# Notebook: a 65-residue minibinder against a DUF664 domain-containing protein

The target is a DUF664 domain-containing protein from Actinomycetota.

Target sequence: MADIDTPRADGPETTILPSTLRYLRGSLLRKAEGLNDETARWSPVVSGTSILWLIDHMAFVESIWFVNRFLGEGEIPPFRTSDSLQQALDNYAMVGQRVDDVIDRTADFDTMSMGDTGNEAVSMRWILTHLIGELARHAGHADIIRELIDESIGR

Starting binder sequence, the first parent sequence: MDPETFEALAELLLDLIDRFENGDFNDFDVHRLARILEAMRDAAESDEEFEYYDDLFDRYYYRYV

Modelled complex:
Amino acid sequence: MADIDTPRADGPETTILPSTLRYLRGSLLRKAEGLNDETARWSPVVSGTSILWLIDHMAFVESIWFVNRFLGEGEIPPFRTSDSLQQALDNYAMVGQRVDDVIDRTADFDTMSMGDTGNEAVSMRWILTHLIGELARHAGHADIIRELIDESIGR
Amino acid sequence: MDPETFEALAELLLDLIDRFENGDFNDFDVHRLARILEAMRDAAESDEEFEYYDDLFDRYYYRYV
Repeated sequence: MADIDTPRADGPETTILPSTLRYLRGSLLRKAEGLNDETARWSPVVSGTSILWLIDHMAFVESIWFVNRFLGEGEIPPFRTSDSLQQALDNYAMVGQRVDDVIDRTADFDTMSMGDTGNEAVSMRWILTHLIGELARHAGHADIIRELIDESIGR
Repeated sequence: MDPETFEALAELLLDLIDRFENGDFNDFDVHRLARILEAMRDAAESDEEFEYYDDLFDRYYYRYV
């Protein structure tokens, strides 16, 4: 599965940071292409970390940070792994659109969070930077898991 | 869940919680903890037991992420 180059969308932080987040979200999701539920749930490690789990985890993390913590809205749902890869993909698409709307409505990335972060309030800039780092790390985990899956089925 | 598997998961859970409390854990430890908690919650036989594992999710996963 060929990767896609990072977009060279230079400009102000209000262009660069959201573009980078969306690119990394896509990097993770592309590692699920062509998998069925069994391979999406497969894990090379005892913790059970899988491509499906990483997708559900990142959808949950994005929702928590941008909706519950940044906007101060909604109830935190219990974390639950999706019943199928398609359900996880549909959920992340829905969360991603909600998160993109929150970001697009924030004109100034100095705007501070309004919900409970467990710590001090943080800016939209901080949240975007945090999520970019986390998404990049988990996309890397997914790269390795996908390589193992592809090797196990041969060429 | 059979009793041997439950006991093994409970031991791992306690070890991960201890490591979390001592600051000696990483992201994969949190992933392990979340997966174990999900499994034990799914096996819960009462609302009280289910809520117990959800409370641990709040304490050790939701607040971490």

Every structure here is modelled, and every effect on binding is a computed interface prediction, not a laboratory measurement.

## Aspartate 27 to alanine, arginine 32 to glutamate, tyrosine 62 to phenylalanine

Bottom line on this triple swap: much poorer predicted binding. In the parent sequence, binder Asp27 forms a salt bridge with target Arg137, binder Arg32 lies against target Ser47, and the backbone of binder Tyr62 hydrogen-bonds to target Arg69. The model cannot place the variant reliably, so its new contacts are unreadable. Alanine has no charge to offer Arg137, which probably hurts, but the three swaps cannot be separated. The parent sequence stays unchanged.

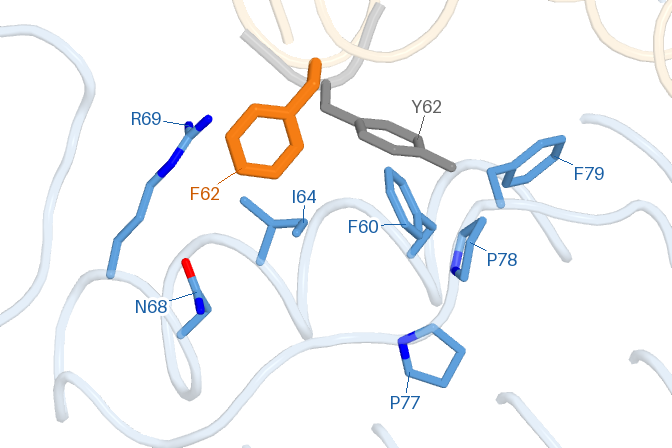
Tyrosine 62 to phenylalanine, with the old side chain in gray, the new one in orange and target residues including Phe60, Arg69 and Phe79 in blue. Throughout, dashed lines are the polar contacts of just the one model drawn; the description keeps to bonds found in a majority of the models.

## Aspartate 42 to tyrosine, aspartate 54 to isoleucine, tyrosine 61 to threonine

Entry: Asp42 to tyrosine, Asp54 to isoleucine, Tyr61 to threonine — predicted effect: strongly unfavorable for binding. Binder Asp42 starts in a salt bridge with target Arg80, and Asp54 only grazes target Pro78. Binder Tyr61 does more: it hydrogen-bonds to target His57 and lies against His57, Phe60 and Phe79. No dependable placement emerges for the variant. Threonine is much smaller than tyrosine and has no ring, a likely handicap here, though the blame may be shared. None of the swaps is kept.

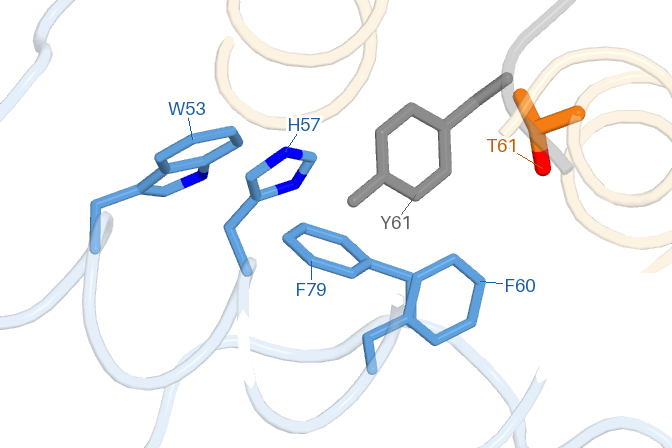
Tyrosine 61 to threonine, drawn with target residues Trp53, His57, Phe60 and Phe79.

## Histidine 31 to methionine, tyrosine 62 to tryptophan

With histidine 31 to methionine and tyrosine 62 to tryptophan, predicted binding weakens greatly. Binder His31, on the second helix, rests on target Trp53. Binder Tyr62, on the third helix, holds target Arg69 through its backbone. The variant's interface is too uncertain to show what replaces these contacts. Tryptophan's extra bulk may be hard to fit, but methionine changes at the same time and the two effects stay entangled. The parent sequence is still the starting one.

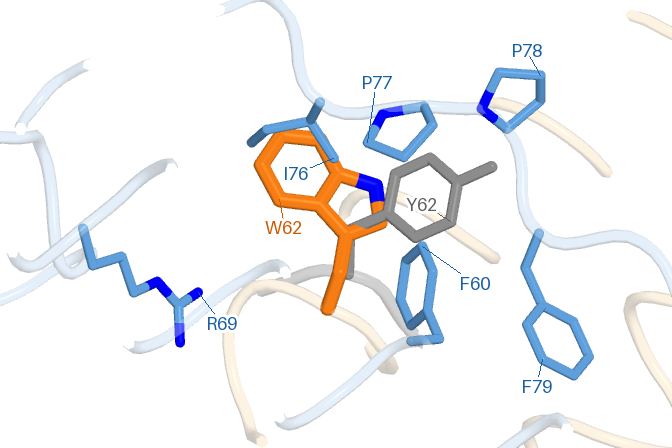
Tyrosine 62 to tryptophan, drawn with target residues including Phe60, Arg69, Pro77 and Phe79.

## Histidine 31 to phenylalanine, valine 65 to isoleucine

Bottom line on histidine 31 to phenylalanine with valine 65 to isoleucine: improved predicted binding. Binder His31 touches only target Trp53, whereas Phe31 reaches Trp53, His57 and His138. At the binder's last residue, Ile65 keeps Val65's contacts with target Phe60 and Val61, and its backbone gains a hydrogen bond to Arg69. A greasy aromatic ring plausibly suits the ring-rich patch around Trp53, but the gain belongs to the pair. Both swaps enter the parent sequence.

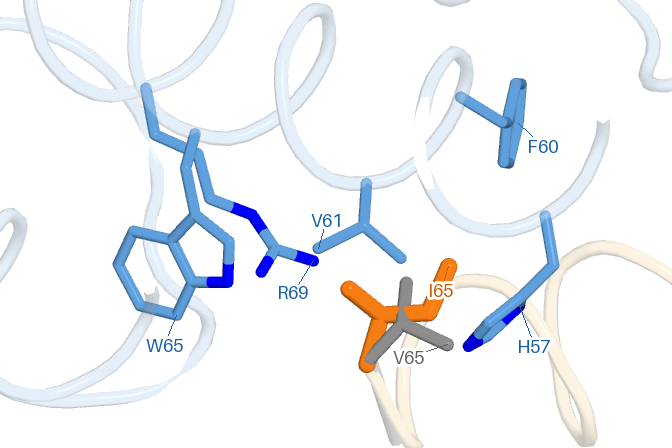
Valine 65 to isoleucine, drawn with target residues including Phe60, Val61 and Arg69.

## Aspartate 27 to glutamate

Entry: Asp27 to glutamate — predicted effect: favorable for binding. Binder Asp27 forms a salt bridge with target Arg137. Glu27 keeps that bridge and adds a hydrogen bond to target His138, even though it also sits near Glu134, which carries the same negative charge. The likely benefit is reach: glutamate has the same charge on a longer side chain. This is a single swap, so the gain is its own, and the parent sequence now carries Glu27.

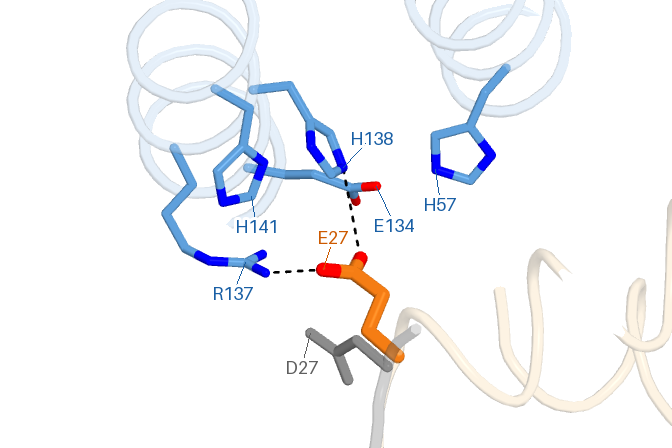
Aspartate 27 to glutamate, drawn with target residues including Glu134, Arg137 and His138.

## Tyrosine 61 to glutamate

With tyrosine 61 to glutamate, predicted binding weakens greatly. In the parent sequence, binder Tyr61 nestles among target Trp53, His57, Phe60 and Phe79 and hydrogen-bonds to His57. The model finds no trustworthy position for Glu61. A negative charge without a ring is probably a poor replacement in such aromatic surroundings. Tyr61 stays.

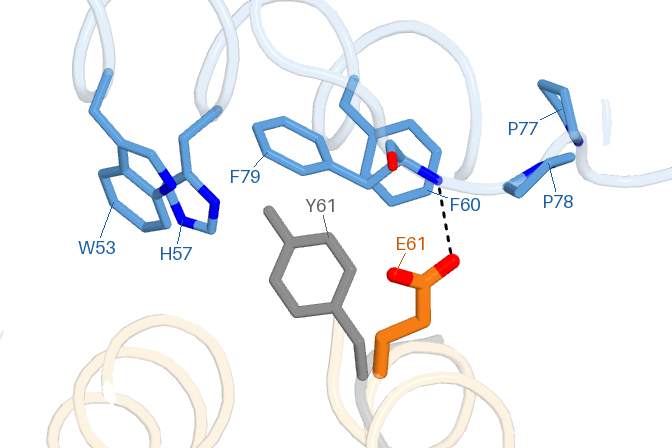
Tyrosine 61 to glutamate, drawn with target residues including Trp53, His57, Phe60 and Phe79.

## Phenylalanine 50 to tyrosine, aspartate 54 to glutamine, phenylalanine 57 to methionine

Bottom line on phenylalanine 50 to tyrosine, aspartate 54 to glutamine and phenylalanine 57 to methionine: improved predicted binding. Binder Phe50 has no lasting target contact, and Tyr50 gains only a light touch on target Pro78. Gln54 keeps Asp54's contact with Pro78. Met57 gives up Phe57's contact with target Phe79, while the unchanged Tyr62 now reaches Phe79 and Phe60. That shift may offset the loss, but no single swap can claim the gain. All three join the parent sequence.

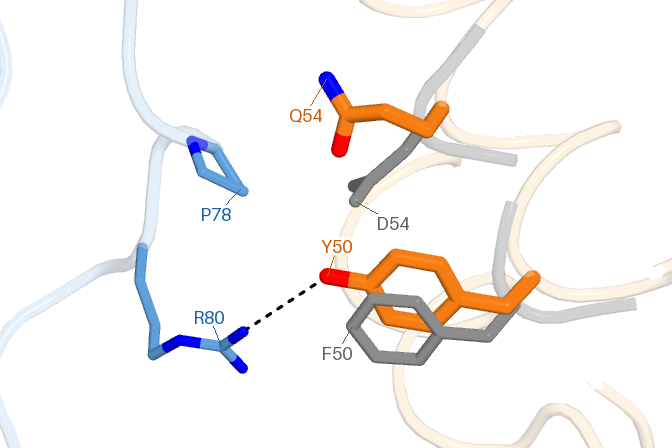
Aspartate 54 to glutamine and phenylalanine 50 to tyrosine, drawn with target residues Pro78 and Arg80.

## Arginine 32 to glutamine, glutamate 38 to lysine, isoleucine 65 to tyrosine

Entry: Arg32 to glutamine, Glu38 to lysine, Ile65 to tyrosine — predicted effect: strongly unfavorable for binding. Binder Arg32 rests on target Val46 and Ser47. Binder Glu38 hydrogen-bonds to both the side chain and backbone of target Thr81 and lies beside Arg80. Binder Ile65 fills a greasy spot by target Phe60, Val61 and Ile64. The variant has no settled pose. Lysine places a positive charge near Arg80, a plausible source of repulsion, but the swaps are not tested apart. The parent sequence is retained.

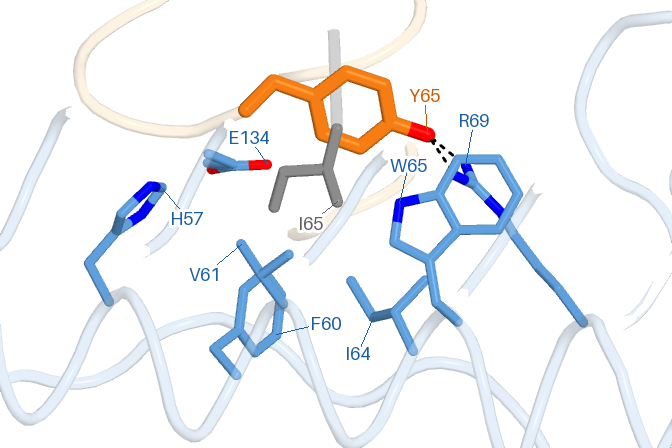
Isoleucine 65 to tyrosine, drawn with target residues including Phe60, Val61, Ile64 and Arg69.

## Tyrosine 61 to arginine

With tyrosine 61 to arginine, predicted binding weakens greatly. The parent's Tyr61 has the same aromatic neighbors on the target as before, Trp53, His57, Phe60 and Phe79, plus its hydrogen bond to His57. Arg61 cannot be placed with confidence. Arginine is long and polar enough to hydrogen-bond, so the probable trouble is a charge, and no aromatic ring, in a largely greasy pocket. The swap is dropped.

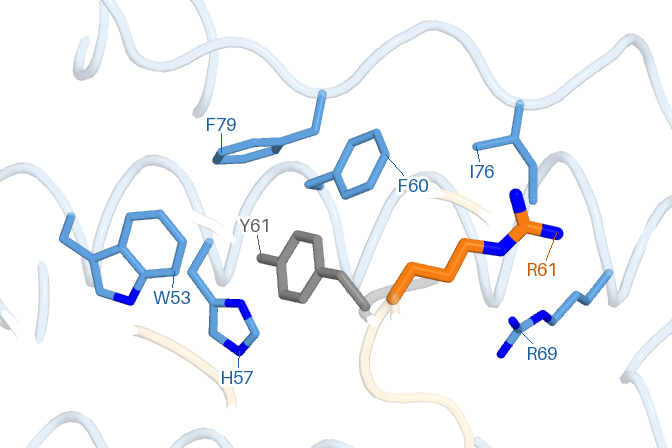
Tyrosine 61 to arginine, with the variant laid onto the earlier design's pose beside target residues including Trp53, His57, Phe60 and Phe79.

## Glutamate 27 to aspartate

Bottom line on glutamate 27 to aspartate: poorer predicted binding. This swap reverses an earlier one in the updated parent sequence. Asp27 retains the salt bridge with target Arg137 but loses the hydrogen bond to target His138, along with the closeness to Glu134. The shorter side chain probably gives up useful reach, which agrees with the gain seen in the opposite direction. Glu27 remains.

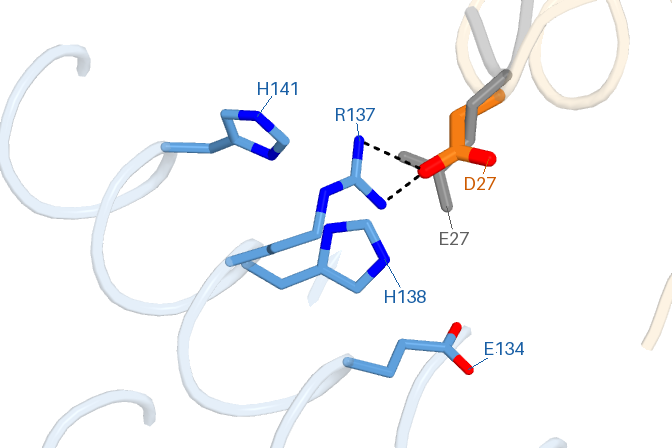
Glutamate 27 to aspartate, drawn with target residues including Glu134, Arg137 and His138.

## Glutamate 38 to alanine, isoleucine 65 to leucine

Entry: Glu38 to alanine, Ile65 to leucine — predicted effect: unfavorable for binding. Ala38 loses every steady contact that binder Glu38 had with target Arg80 and Thr81. Leu65 still touches target Phe60, Val61 and Ile64, but the backbone hydrogen bonds from position 65 to Trp65 and Arg69 disappear. Alanine is too small and nonpolar to replace glutamate's hydrogen bonds, a likely cost, though leucine may contribute. Neither swap is carried forward.

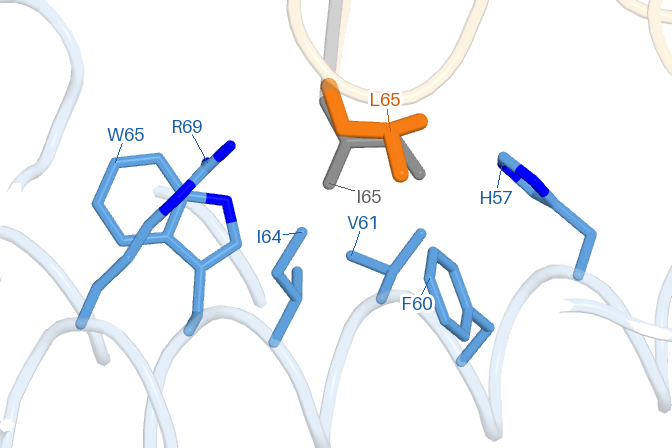
Isoleucine 65 to leucine, drawn with target residues including Phe60, Val61, Ile64 and Arg69.

## Arginine 35 to asparagine

With arginine 35 to asparagine, predicted binding weakens. Binder Arg35 hydrogen-bonds to the backbone of target Ser47 and lies against Gly48 and Trp53. Asn35 keeps the Ser47 bond and even adds one to Trp53, but no longer touches Gly48. A count of hydrogen bonds would not foresee this result. The shorter side chain's reduced coverage is a possible reason. Arg35 stays in the parent sequence.

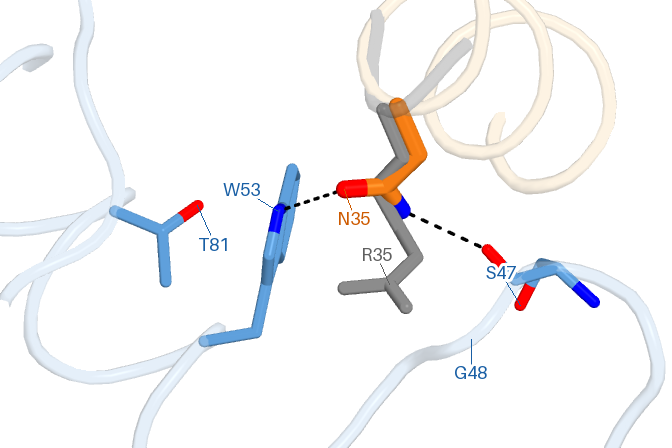
Arginine 35 to asparagine, drawn with target residues Ser47, Gly48, Trp53 and Thr81.

## Phenylalanine 31 to leucine, arginine 32 to histidine

Bottom line on phenylalanine 31 to leucine with arginine 32 to histidine: much poorer predicted binding. Leu31 still meets target Trp53 and His57 but loses His138. His32 stays against target Ser47 and hydrogen-bonds to the backbone of Val46. The modest change in contacts does not fully explain so large a drop. Loss of the aromatic ring at position 31 may matter, but histidine 32 is not ruled out. The parent sequence keeps Phe31 and Arg32.

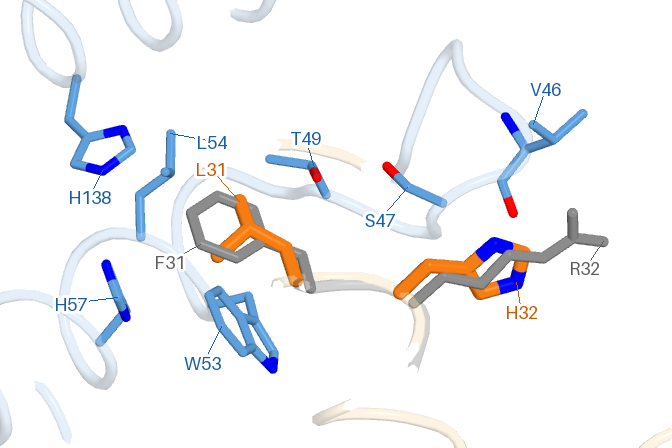
Phenylalanine 31 to leucine and arginine 32 to histidine, drawn with target residues including Val46, Ser47, Trp53 and His138.

## Alanine 34 to leucine

Entry: Ala34 to leucine — predicted effect: strongly unfavorable for binding. Binder Ala34 sits on the second helix, directly against target Trp53. Leucine is also greasy, so polarity is an unlikely culprit. Its larger side chain probably crowds a close contact, although the model gives no reliable pose in which to see a clash. Ala34 is kept.

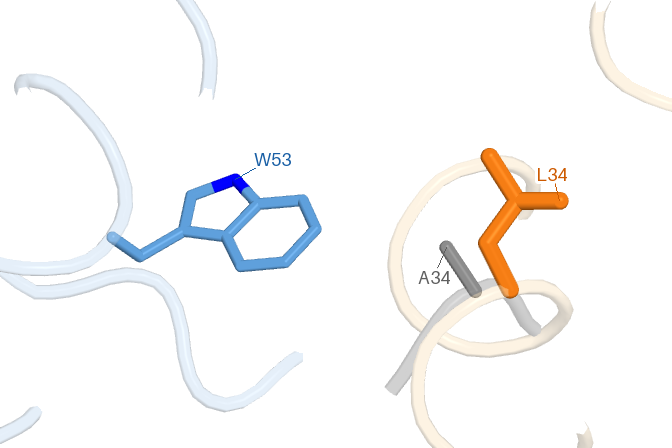
Alanine 34 to leucine, with the variant laid onto the earlier design's pose beside target Trp53.

## Tyrosine 62 to lysine

With tyrosine 62 to lysine, predicted binding weakens greatly. Lys62 keeps contact with target Phe60 and Ile76, the backbone bond to Arg69, and side-chain hydrogen bonds to the target backbone, now at Ile76 and Pro77. What it loses is Tyr62's contact and hydrogen bond at Phe79. Many contacts survive, so the likely problem is lysine's positive charge among greasy neighbors. Tyr62 stays.

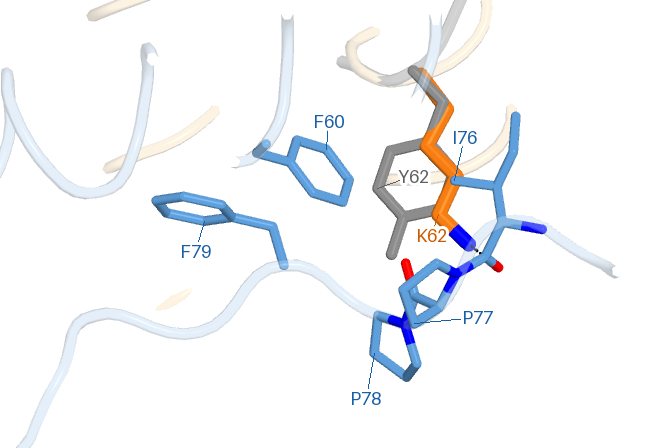
Tyrosine 62 to lysine, drawn with target residues Phe60, Ile76, Pro77, Pro78 and Phe79.

## Aspartate 42 to glutamate, tyrosine 62 to methionine

Bottom line on aspartate 42 to glutamate with tyrosine 62 to methionine: predicted binding essentially unaffected. Glu42 loses Asp42's already faint contact with target Arg80. Met62 gives up Tyr62's contacts with Phe60, Ile76 and Phe79, but touches Ile64 and keeps the backbone bond to Arg69. Binder Met57 also picks up Phe79. An uncharged, greasy side chain may be tolerable at position 62, though the pair could hide opposing effects. The parent sequence does not change.

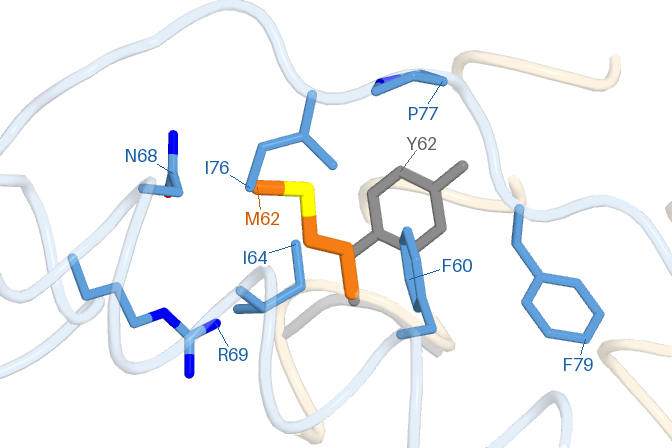
Tyrosine 62 to methionine, drawn with target residues including Phe60, Ile64, Arg69 and Phe79.

## Arginine 32 to glutamine, glutamine 54 to methionine

Entry: Arg32 to glutamine, Gln54 to methionine — predicted effect: favorable for binding. Gln32 keeps target Ser47 but loses Val46, Met54 holds the same contact with target Pro78, and the backbone bond from binder Ile65 to Arg69 is gone. These contacts do not explain the gain. Methionine is greasier than glutamine and may suit proline better, but the credit belongs to the pair. Both swaps enter the parent sequence.

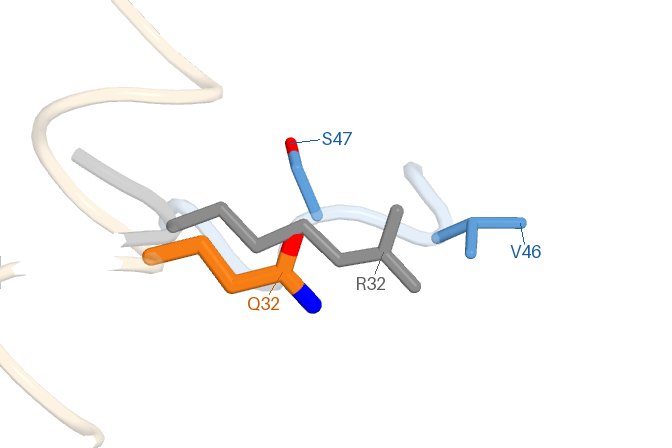
Arginine 32 to glutamine, drawn with target residues Val46 and Ser47.

## Glutamate 27 to glutamine, arginine 35 to tryptophan

With glutamate 27 to glutamine and arginine 35 to tryptophan, predicted binding weakens greatly. Gln27 still hydrogen-bonds to target Arg137, but without a charge it cannot form the salt bridge. Trp35 has no steady hold on the target, losing Arg35's contacts with Ser47, Gly48 and Trp53. Both losses plausibly hurt, and their shares are unknown. The parent sequence keeps Glu27 and Arg35.

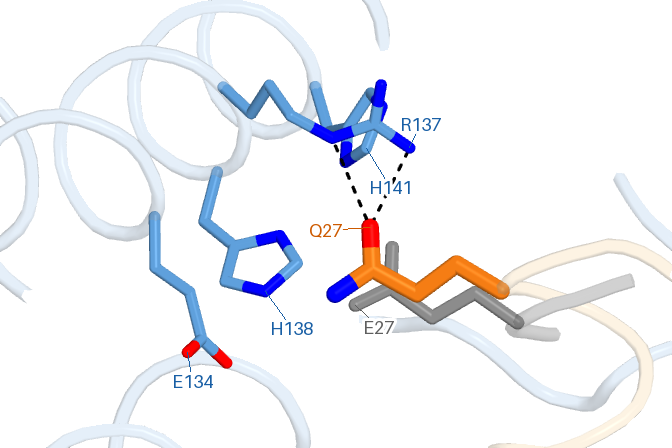
Glutamate 27 to glutamine, drawn with target residues including Glu134, Arg137 and His138.

## Arginine 35 to tyrosine

Bottom line on arginine 35 to tyrosine: much poorer predicted binding. Tyr35 loses the hydrogen bond to the backbone of target Ser47 and the contacts with Gly48 and Trp53. Binder Tyr62 gains Ile76 and a hydrogen bond to the backbone of Pro77, evidently too little to compensate. An aromatic ring seems unable to replace arginine's long, polar side chain here. Arg35 stays.

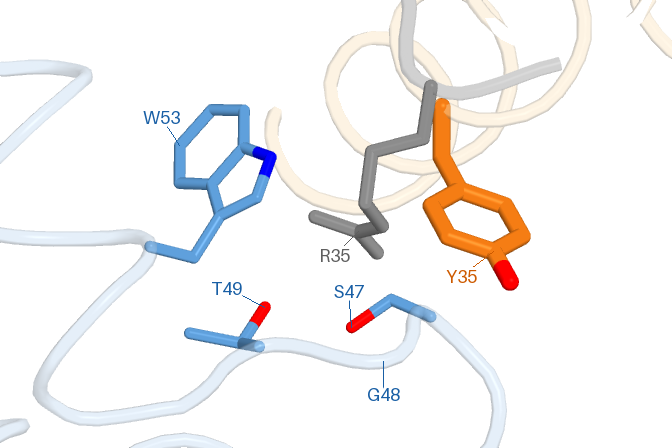
Arginine 35 to tyrosine, drawn with target residues Ser47, Gly48, Thr49 and Trp53.

## The best sequence

The overall best is the parent sequence after arginine 32 to glutamine and glutamine 54 to methionine. It differs from the start by Glu27, Phe31, Gln32, Tyr50, Met54, Met57 and Ile65, and its predicted binding is far better.

Best binder sequence: MDPETFEALAELLLDLIDRFENGDFNEFDVFQLARILEAMRDAAESDEEYEYYMDLMDRYYYRYI

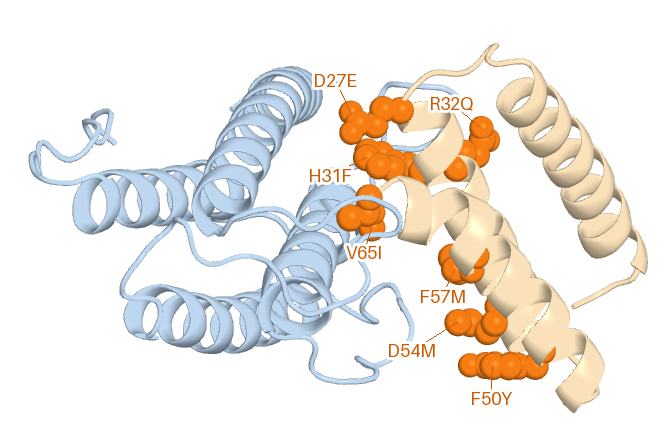
The whole complex, with the target in pale blue, the binder in pale orange and the side chains that differ from the start as orange spheres.

## What this target wants from a binder

The predictions favor a binder with an aromatic center and well-placed polar contacts around it. At position 61, tyrosine fits among target Trp53, His57, Phe60 and Phe79; glutamate and arginine each fail there alone, and threonine fails in company. At position 31, phenylalanine looks best, although every test there included a second swap. Position 34 should stay small, since leucine alone is costly.

Position 27 favors a negative charge with glutamate's reach toward target Arg137: aspartate is weaker in both directions of the test. Position 35 favors arginine, with asparagine worse and tyrosine much worse. Glutamate 38 is best kept for its bonds to target Thr81, with some doubt, because both replacements came with other swaps.

Position 62 should avoid lysine. Tyrosine serves well and methionine may be tolerated, but phenylalanine and tryptophan were tested only within losing combinations. At position 65, isoleucine is the safest choice, again on combined evidence. Glutamine 32 and methionine 54 are favored as a pair, and tyrosine 50 and methionine 57 only as part of a winning group. Across the site, the predictions advise against charges in the aromatic pocket, added bulk against Trp53, and judging a swap by its number of contacts alone.